User: The target is thioredoxin from Cytophagales: MEVKPSFQEIIQSETPVLVDFYADWCGPCQAMTPVITDFSSEMGELVKVIKINVDTNPAVASTFNVRGIPTFIVFKNGEAVSRQSGMMPVAALRSMVEPHLVK

The starting minibinder is: DSNVRFAFFDSDDEVDVAALRRYQILQRLNEYYYSEGRRTFRRIRRLRREGASPEEIARNIIRFRSLAREYDIVEYLMAEFRARIEARREARRR

Co-folded model of the target and the binder:
Amino acid sequence: MEVKPSFQEIIQSETPVLVDFYADWCGPCQAMTPVITDFSSEMGELVKVIKINVDTNPAVASTFNVRGIPTFIVFKNGEAVSRQSGMMPVAALRSMVEPHLVK
Amino acid sequence: DSNVRFAFFDSDDEVDVAALRRYQILQRLNEYYYSEGRRTFRRIRRLRREGASPEEIARNIIRFRSLAREYDIVEYLMAEFRARIEARREARRR
């Protein structure tokens, strides 16, 4: 069994990490699942995508002042470089990460 | 993010001001229902751990479901507003 990296280790990535803050009870969050899947497929290895349940990870949610869901934050080299809350299409997710892609 | 509000509203001041006010109200409701929903969720977990009565747990589940439903409604309304603003911007760029 491999040691699971911490959230802090994951966000140090030079490759942008799109973090989807969600909860199981959130209908709009569930509606984003196919959008996130399409986005992840489109971006391939250019972007890492992870999902953080705010109810089982309250400290992470609090640290980044998540006050609504879904919330999307892009991390690169340990820094939050882009942030947007609410349902959005693939094009909006793309716009959040494109300026930060490793070239 | 507060900057998102200004990005979604432009042009006609009278109409845009009213629309902006409605969206701001929805934002405050969204935050309220999120906060209260999470607080109620944590209370249910605590009550279960402590062996509270089924009646007390049920009351909090009913409250939680109401808060979650209101949260979903507000978020869908906000998403509709954002989509309409984006469609208007796209039409104007032509």
């Amino acid at each position: 069994m491999e040691v699971k990296p911490s959230f802090q280790e994951i966000i140090q990535s030079e490759t942008p990490v799109l973090v989807d803050f969600y909860a199981d009870w959130c209908g709009p969050c569930q509606a984003m699942t196919p959008v996130i899947t399409d986005f992840s497929s489109e971006m391939g290895e250019l972007v890492k995508v992870i999902k953080i349940n705010v109810d089982t990870n309250p400290a992470v949610a609090s640290t980044f002042n998540v006050r609504g869901i879904p919330t999307f934050i892009v991390f690169k080299n340990g820094e939050a470089v882009s942030r947007q809350s609410g349902m959005m299409p693939v094009a909006a997710l793309r716009s959040m990460v494109e300026p930060h892609l490793v070239k | 993010d507060s900057n998102v509000r200004f990005a979604f509203f432009d042009s006609d001041d009278e109409v845009d001001v009213a629309a902006l006010r409605r969206y701001q109200i929805l934002q405050r409701l969204n935050e309220y229902y999120y906060s209260e929903g999470r607080r109620t969720f944590r209370r249910i977990r605590r009550l279960r751990r402590e062996g509270a009565s089924p009646e007390e747990i049920a009351r909090n589940i009913i409250r939680f479901r109401s808060l979650a439903r209101e949260y979903d409604i507000v978020e869908y309304l906000m998403a509709e507003f954002r989509a309409r603003i984006e469609a208007r911007r796209e039409a104007r760029r032509r």

Model: All structures and binding outcomes here are computed predictions, not measurements.

User: What if the binder has isoleucine in place of Asp1, glutamate in place of Tyr34 and serine in place of Glu75? Loop residue Asp1 grazes target Arg83. Tyr34, in helix 1, lies against target Trp25 and Val66 through Ile69. Glu75, in helix 2, touches target Pro28 and hydrogen-bonds to Met87's backbone.

Model: This mutant ranks far lower, with no reliable placement, so the start remains the current lead. Losing the aromatic ring may matter, but the changes cannot be separated.

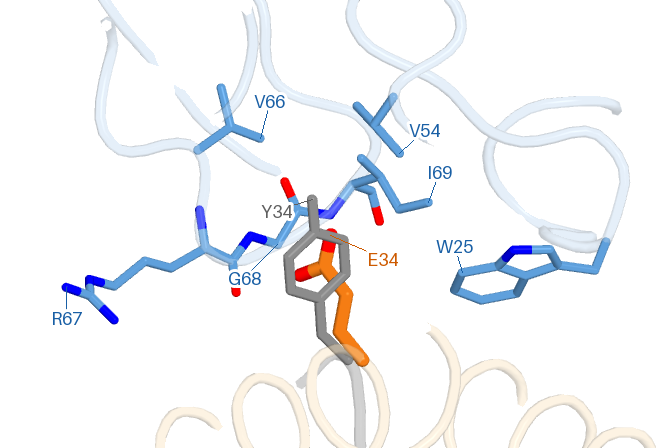
Glutamate (orange) in place of Tyr34 (gray), overlaid on the earlier pose near target Trp25 and Ile69 (blue). These views use one predicted model apiece and draw its polar contacts as dashes; only those that persist from model to model count as bonds in the text.

User: And histidine in place of Phe41 in helix 1, with phenylalanine in place of Ala79 in helix 2? The old residues touch target Asp55 and Met87, respectively.

Model: The pair ranks higher and becomes the current lead. Both keep their partners. Histidine may suit the acidic aspartate, while phenylalanine offers methionine more nonpolar surface.

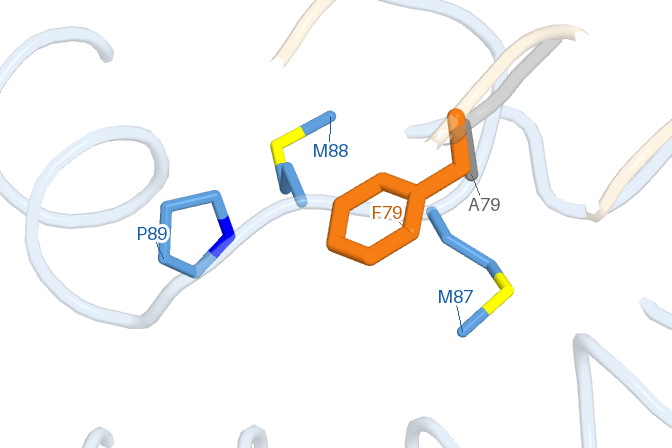
Phenylalanine in place of Ala79, with target Met87, Met88 and Pro89.

User: What about methionine in place of Phe64, arginine in place of Tyr71 and tyrosine in place of Arg82, all in helix 2? Both old rings touch target Trp25; Tyr71 and Arg82 hydrogen-bond to the target backbone at Ile69 and Met87, respectively.

Model: It ranks far lower, and its position is uncertain. One possible cause is the cost of burying arginine's charge against a nonpolar patch.

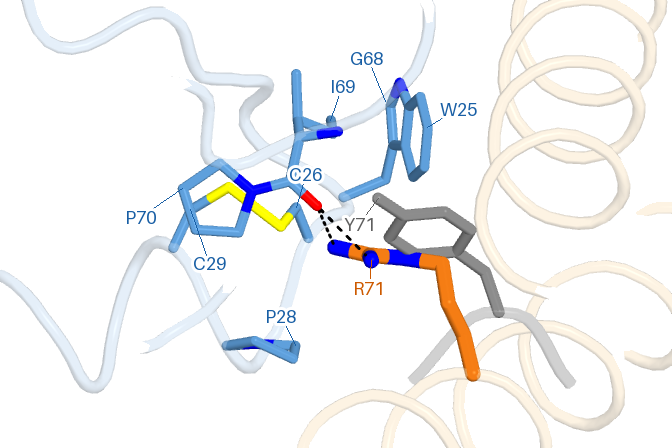
Arginine in place of Tyr71, with target Trp25 and Ile69.

User: How about histidine in place of Phe79 and lysine in place of Arg82? Both currently contact target Met87.

Model: That ranks far lower. His79 touches target Met87 and bonds to its backbone, but Lys82 loses its own bond there, only brushing target Gln84 and Ser85. A more polar ring may suit methionine less well.

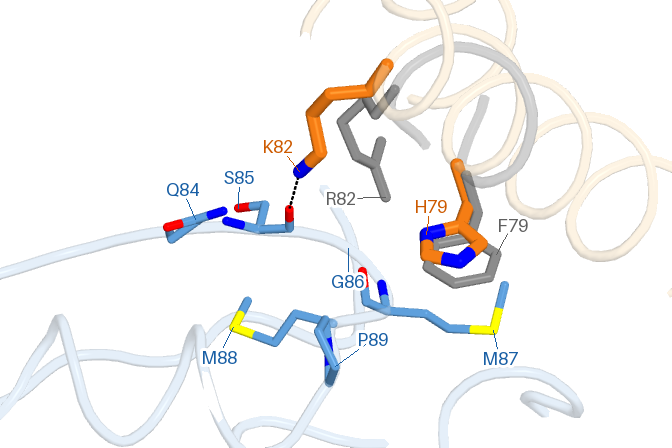
Histidine in place of Phe79 and lysine in place of Arg82, with target Gln84 through Pro89.

User: Consider lysine in place of Glu31, lysine in place of Arg38 and phenylalanine in place of Tyr71. In helix 1, Glu31 grazes target Arg67, while Arg38 bonds to target Val54's backbone and salt-bridges Asp55. Tyr71 meets target Trp25 and Ile69.

Model: It ranks about the same, so the current lead stays. Lys31 has no lasting contact and Lys38 only faint ones. Phe71 touches target Trp25, Cys26 and Ile69 without the hydrogen bond, suggesting that ring packing matters more than these polar links.

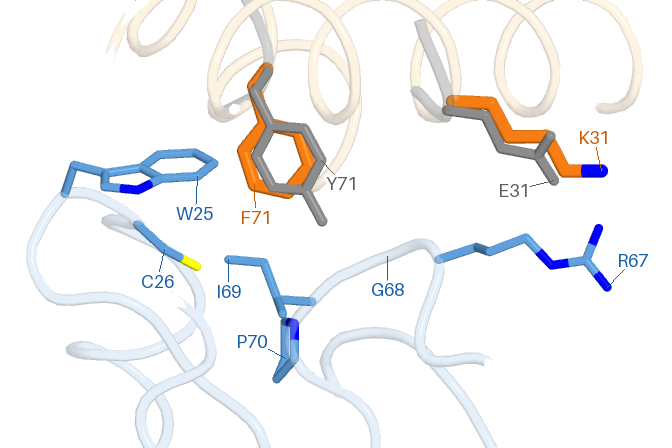
Phenylalanine in place of Tyr71 and lysine in place of Glu31, with target Trp25, Arg67 and Ile69.

User: And phenylalanine in place of Tyr34, with methionine in place of Arg38? Tyr34 lines target Val66 through Ile69; Arg38 holds target Val54 and Asp55.

Model: The ranking hardly moves, and neither is kept. Both retain most of their neighbors and reach target Trp25, while binder His41 gains a hydrogen bond to target Asp55. The hydroxyl and salt bridge appear replaceable.

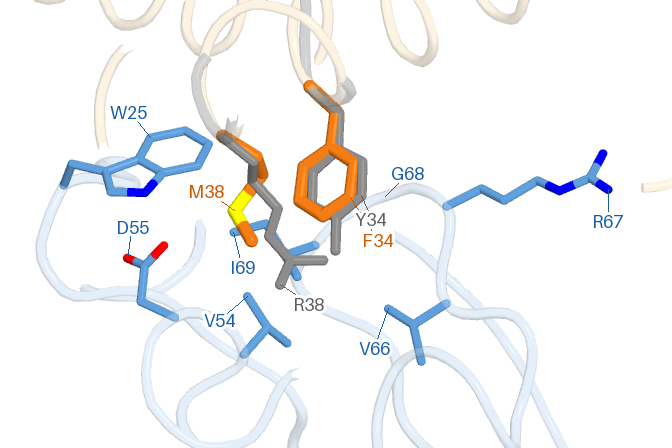
Phenylalanine in place of Tyr34 and methionine in place of Arg38, with target Trp25, Asp55 and Ile69.

User: What of asparagine in place of Arg38, leucine in place of Glu75 and tryptophan in place of Tyr76? Arg38 pairs with target Asp55; the other two rest on target Pro28 and Met87.

Model: This ranks far lower, without a dependable binding arrangement. Leucine's side chain cannot hydrogen-bond and tryptophan may crowd the site, though neither is tested alone.

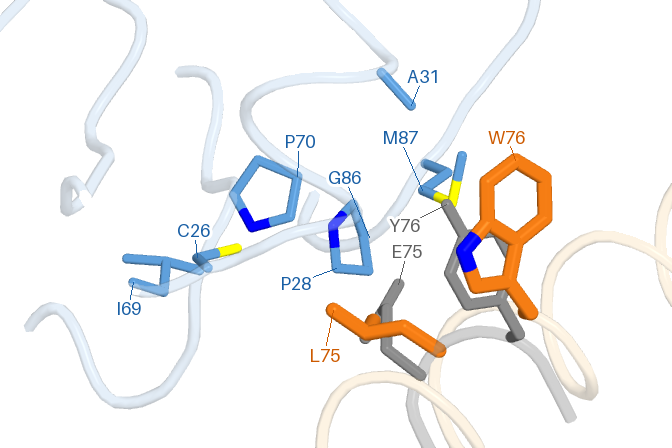
Leucine in place of Glu75 and tryptophan in place of Tyr76, with target Pro28 and Met87.

User: Suppose it has glutamine in place of Tyr34, alanine in place of Arg38 and alanine in place of Phe64. These touch the target's Val66 loop, Asp55 and Trp25, respectively.

Model: The mutant ranks far lower and cannot be placed with confidence. Shrinking three large side chains probably removes too much packing.

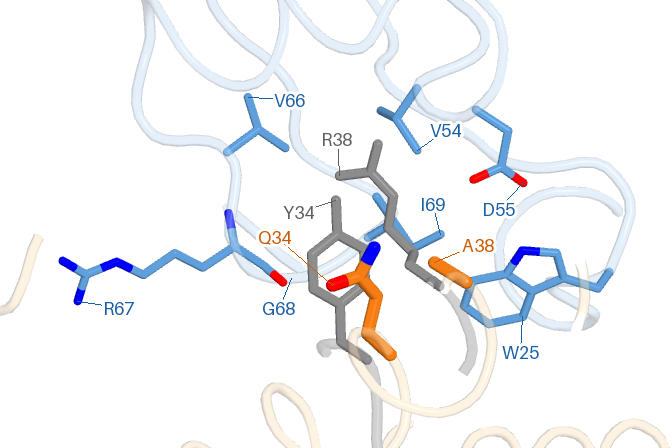
Glutamine in place of Tyr34 and alanine in place of Arg38, with target Trp25, Asp55 and Ile69.

User: How does lysine in place of Glu31 fare with histidine in place of Phe79? Glu31 skims target Arg67, and Phe79 rests on target Met87.

Model: It ranks lower. Lys31 brings a like charge near target Arg67. His79 bonds to target Met87's backbone, while binder Arg82 stops doing so. Repulsion may contribute, but Lys31 is tolerated in an earlier mutant, making histidine the likelier cause.

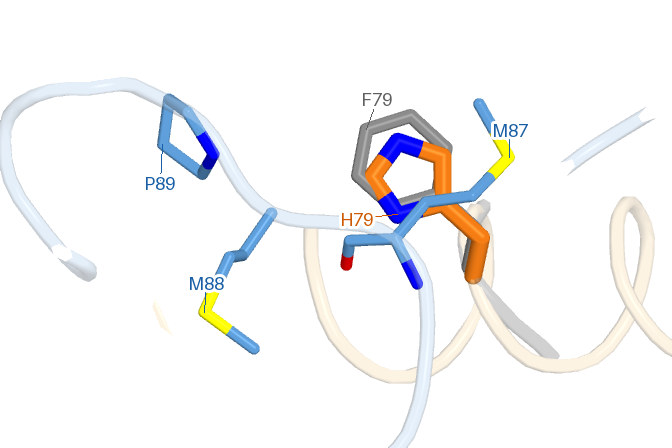
Histidine in place of Phe79, with target Met87 through Pro89.

User: And isoleucine in place of Ala68 with aspartate in place of Glu75? Ala68, in helix 2, grazes target Trp25; Glu75 contacts target Pro28, Gly86 and Met87.

Model: Together they rank far lower. Ile68 meets target Trp25 and Asp75 keeps the backbone bond, but binder Tyr71 loses target Trp25, and binder Asp72 its bond to target Gly27. Added bulk or shorter reach may unsettle these neighbors.

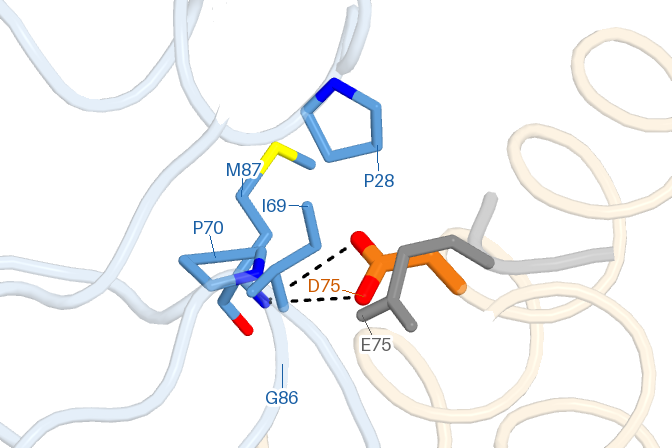
Aspartate in place of Glu75, with target Pro28 and Met87.

User: What about asparagine in place of Arg5 and histidine in place of Tyr71? Loop residue Arg5 has no regular partner; Tyr71 touches target Trp25 and bonds to Ile69's backbone.

Model: This ranks far higher and becomes the current lead. Asn5 stays unengaged, while His71 keeps tyrosine's contacts and adds target Cys26. Binder Glu31 now salt-bridges target Arg67, and binder Tyr34 bonds to target Val66's backbone. The smaller ring plausibly allows closer seating, although its effect is not isolated.

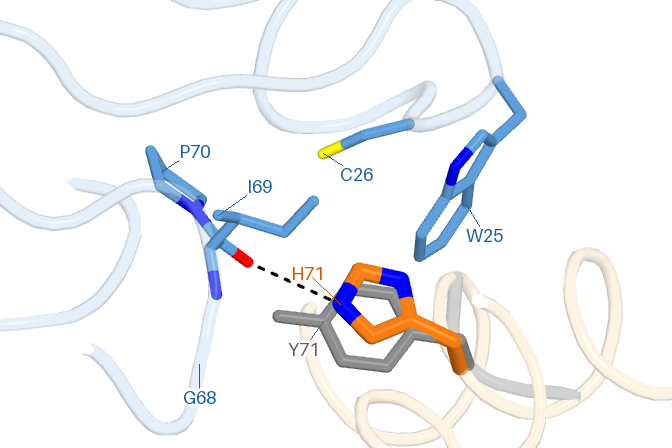
Histidine in place of Tyr71, with target Trp25, Cys26 and Ile69.

User: And glutamate in place of Asp1 with histidine in place of Tyr34? Asp1 brushes target Arg67, Arg83 and Ser85; Tyr34 covers target Val66 through Ile69.

Model: That ranks far lower, and no trustworthy pose emerges. Since phenylalanine is tolerated at binder position 34, histidine may be too small or polar there.

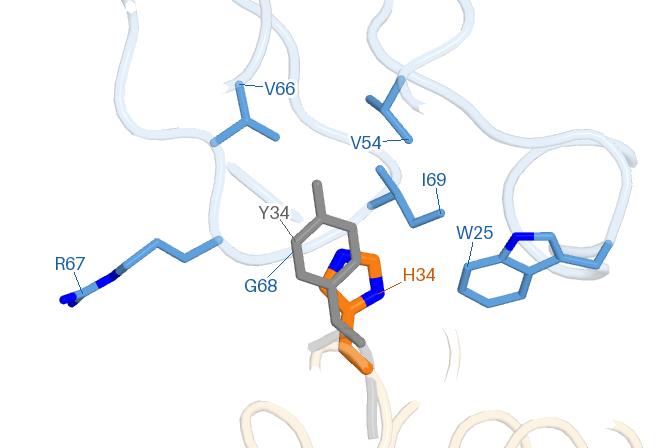
Histidine in place of Tyr34, overlaid on the earlier pose near target Val66 through Ile69.

User: Consider glutamine in place of Glu75, arginine in place of Tyr76 and leucine in place of Phe79. All touch target Met87, the first two also Pro28, and the third Met88.

Model: The combination ranks far lower. Gln75 adds a bond to target Ile69's backbone and Leu79 keeps its partners, but Arg76 scarcely reaches the target. The binder shifts, and its His71 leaves target Trp25 and Cys26. Losing two rings may outweigh the added bond.

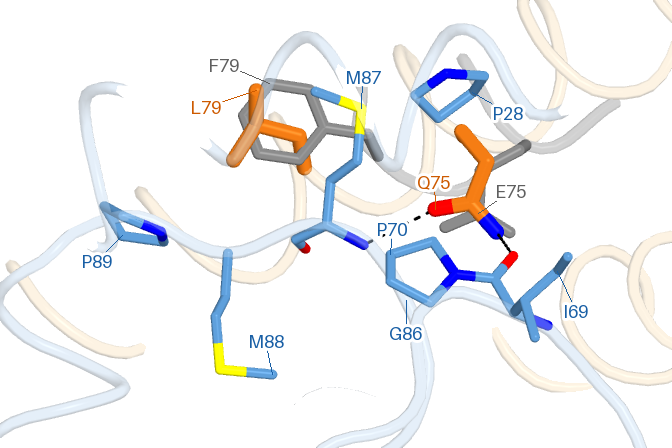
Glutamine in place of Glu75 and leucine in place of Phe79, with target Ile69, Met87 and Met88.

User: How about arginine in place of Tyr34 and proline in place of Glu75? These currently bond to the target backbone at Val66 and Met87, respectively.

Model: It ranks far lower, with the placement unresolved. Proline may distort helix 2, and target Arg67 may repel the arginine.

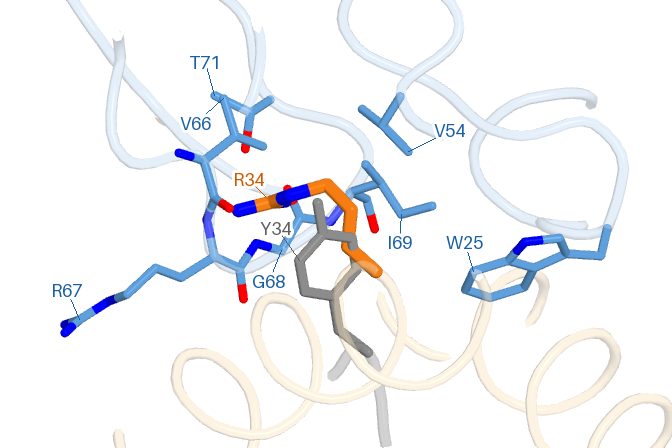
Arginine in place of Tyr34, overlaid on the earlier pose near target Trp25 and Arg67.

User: What of asparagine in place of Glu75, alanine in place of Arg82 and lysine in place of Arg89? The first two bond to target Met87's backbone; Arg89, further along helix 2, lacks a stable partner.

Model: This mutant ranks higher, making it the current lead. Asn75 keeps the backbone bond, Ala82 meets target Met88, and Lys89 grazes target Ser95. The binder shifts, bringing its Tyr34 and Arg38 onto target Trp25 as their backbone bonds break. That repacking may explain the gain, but no single change can be credited.

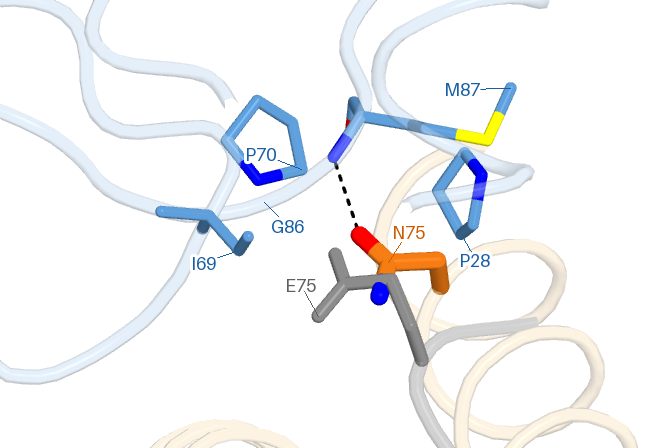
Asparagine in place of Glu75, with target Pro28 and Met87.

User: And arginine in place of Phe8 with arginine in place of Met78? Phe8, in a loop, touches target Gln84; Met78, in helix 2, touches target Gly86.

Model: The result ranks lower. Arg8 makes no consistent contact, and Arg78 only skims target Ser85 and Gly86. Nonpolar side chains probably cover this edge better.

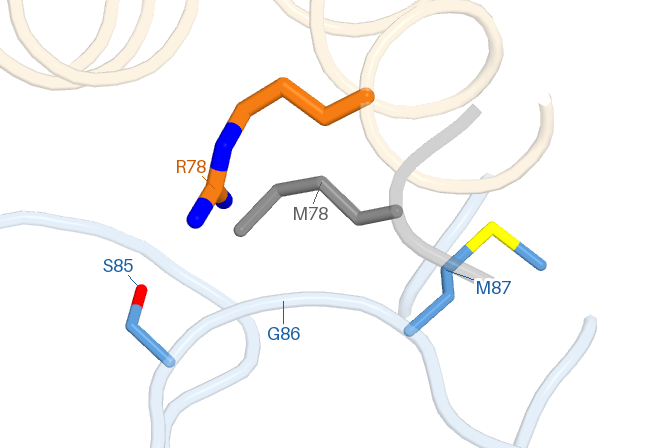
Arginine in place of Met78, with target Ser85 through Met87.

User: What about asparagine in place of Val4 and alanine in place of Asp72? Loop residue Val4 has no persistent contact; Asp72, in helix 2, now just brushes target Gly27 and Pro28.

Model: It ranks about level, so neither is kept. Asn4 meets target Arg83, Ala72 grazes target Pro28, and binder Tyr23 bonds to target Ser85's backbone. The added contacts bring no evident gain.

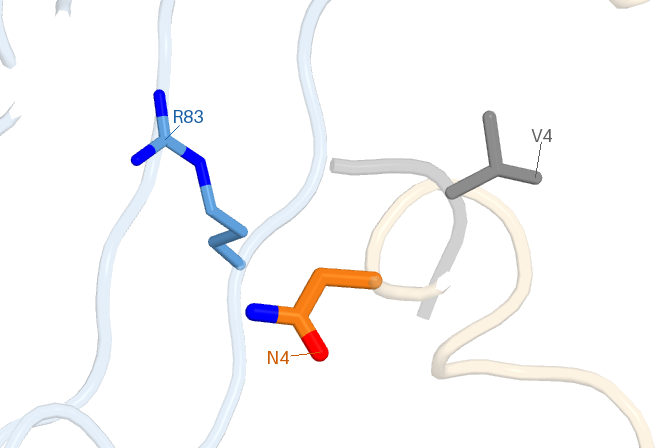
Asparagine in place of Val4, with target Arg83.

User: Which design is best overall?

Model: The current lead, which ranks far higher than the start and has a confidently predicted interface. It carries Asn5, His41, His71, Asn75, Phe79, Ala82 and Lys89: DSNVNFAFFDSDDEVDVAALRRYQILQRLNEYYYSEGRRTHRRIRRLRREGASPEEIARNIIRFRSLAREHDIVNYLMFEFAARIEARKEARRR

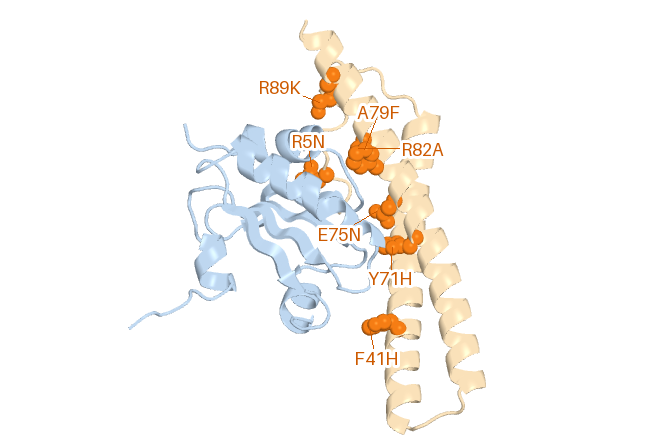
The final complex, with the target pale blue, the binder pale orange and changed side chains as orange spheres.

User: What does this target want from a binder?

Model: The predictions favor covering two target patches, Trp25 with the Ile69 loop and Pro28 with Met87 and Met88, while hydrogen-bonding to exposed backbone. Every mutant combines changes, so individual preferences are inferences.

For the first patch, they favor tyrosine or phenylalanine at binder position 34, a retained Phe64, and a ring at 71, preferably histidine bonded to target Ile69's backbone. Binder position 38 tolerates long side chains without a salt bridge.

For the second, they favor asparagine or glutamate at binder position 75, bonded to target Met87's backbone, although the aspartate and glutamine mutants show that this bond is not enough. Nearby on the binder, they favor Tyr76, Phe79 and nonpolar residues at 8 and 78, while 82 can be small.

They disfavor charged or smaller polar residues at binder position 34, arginine at 8, 71, 76 or 78, histidine at 79, and proline within helix 2.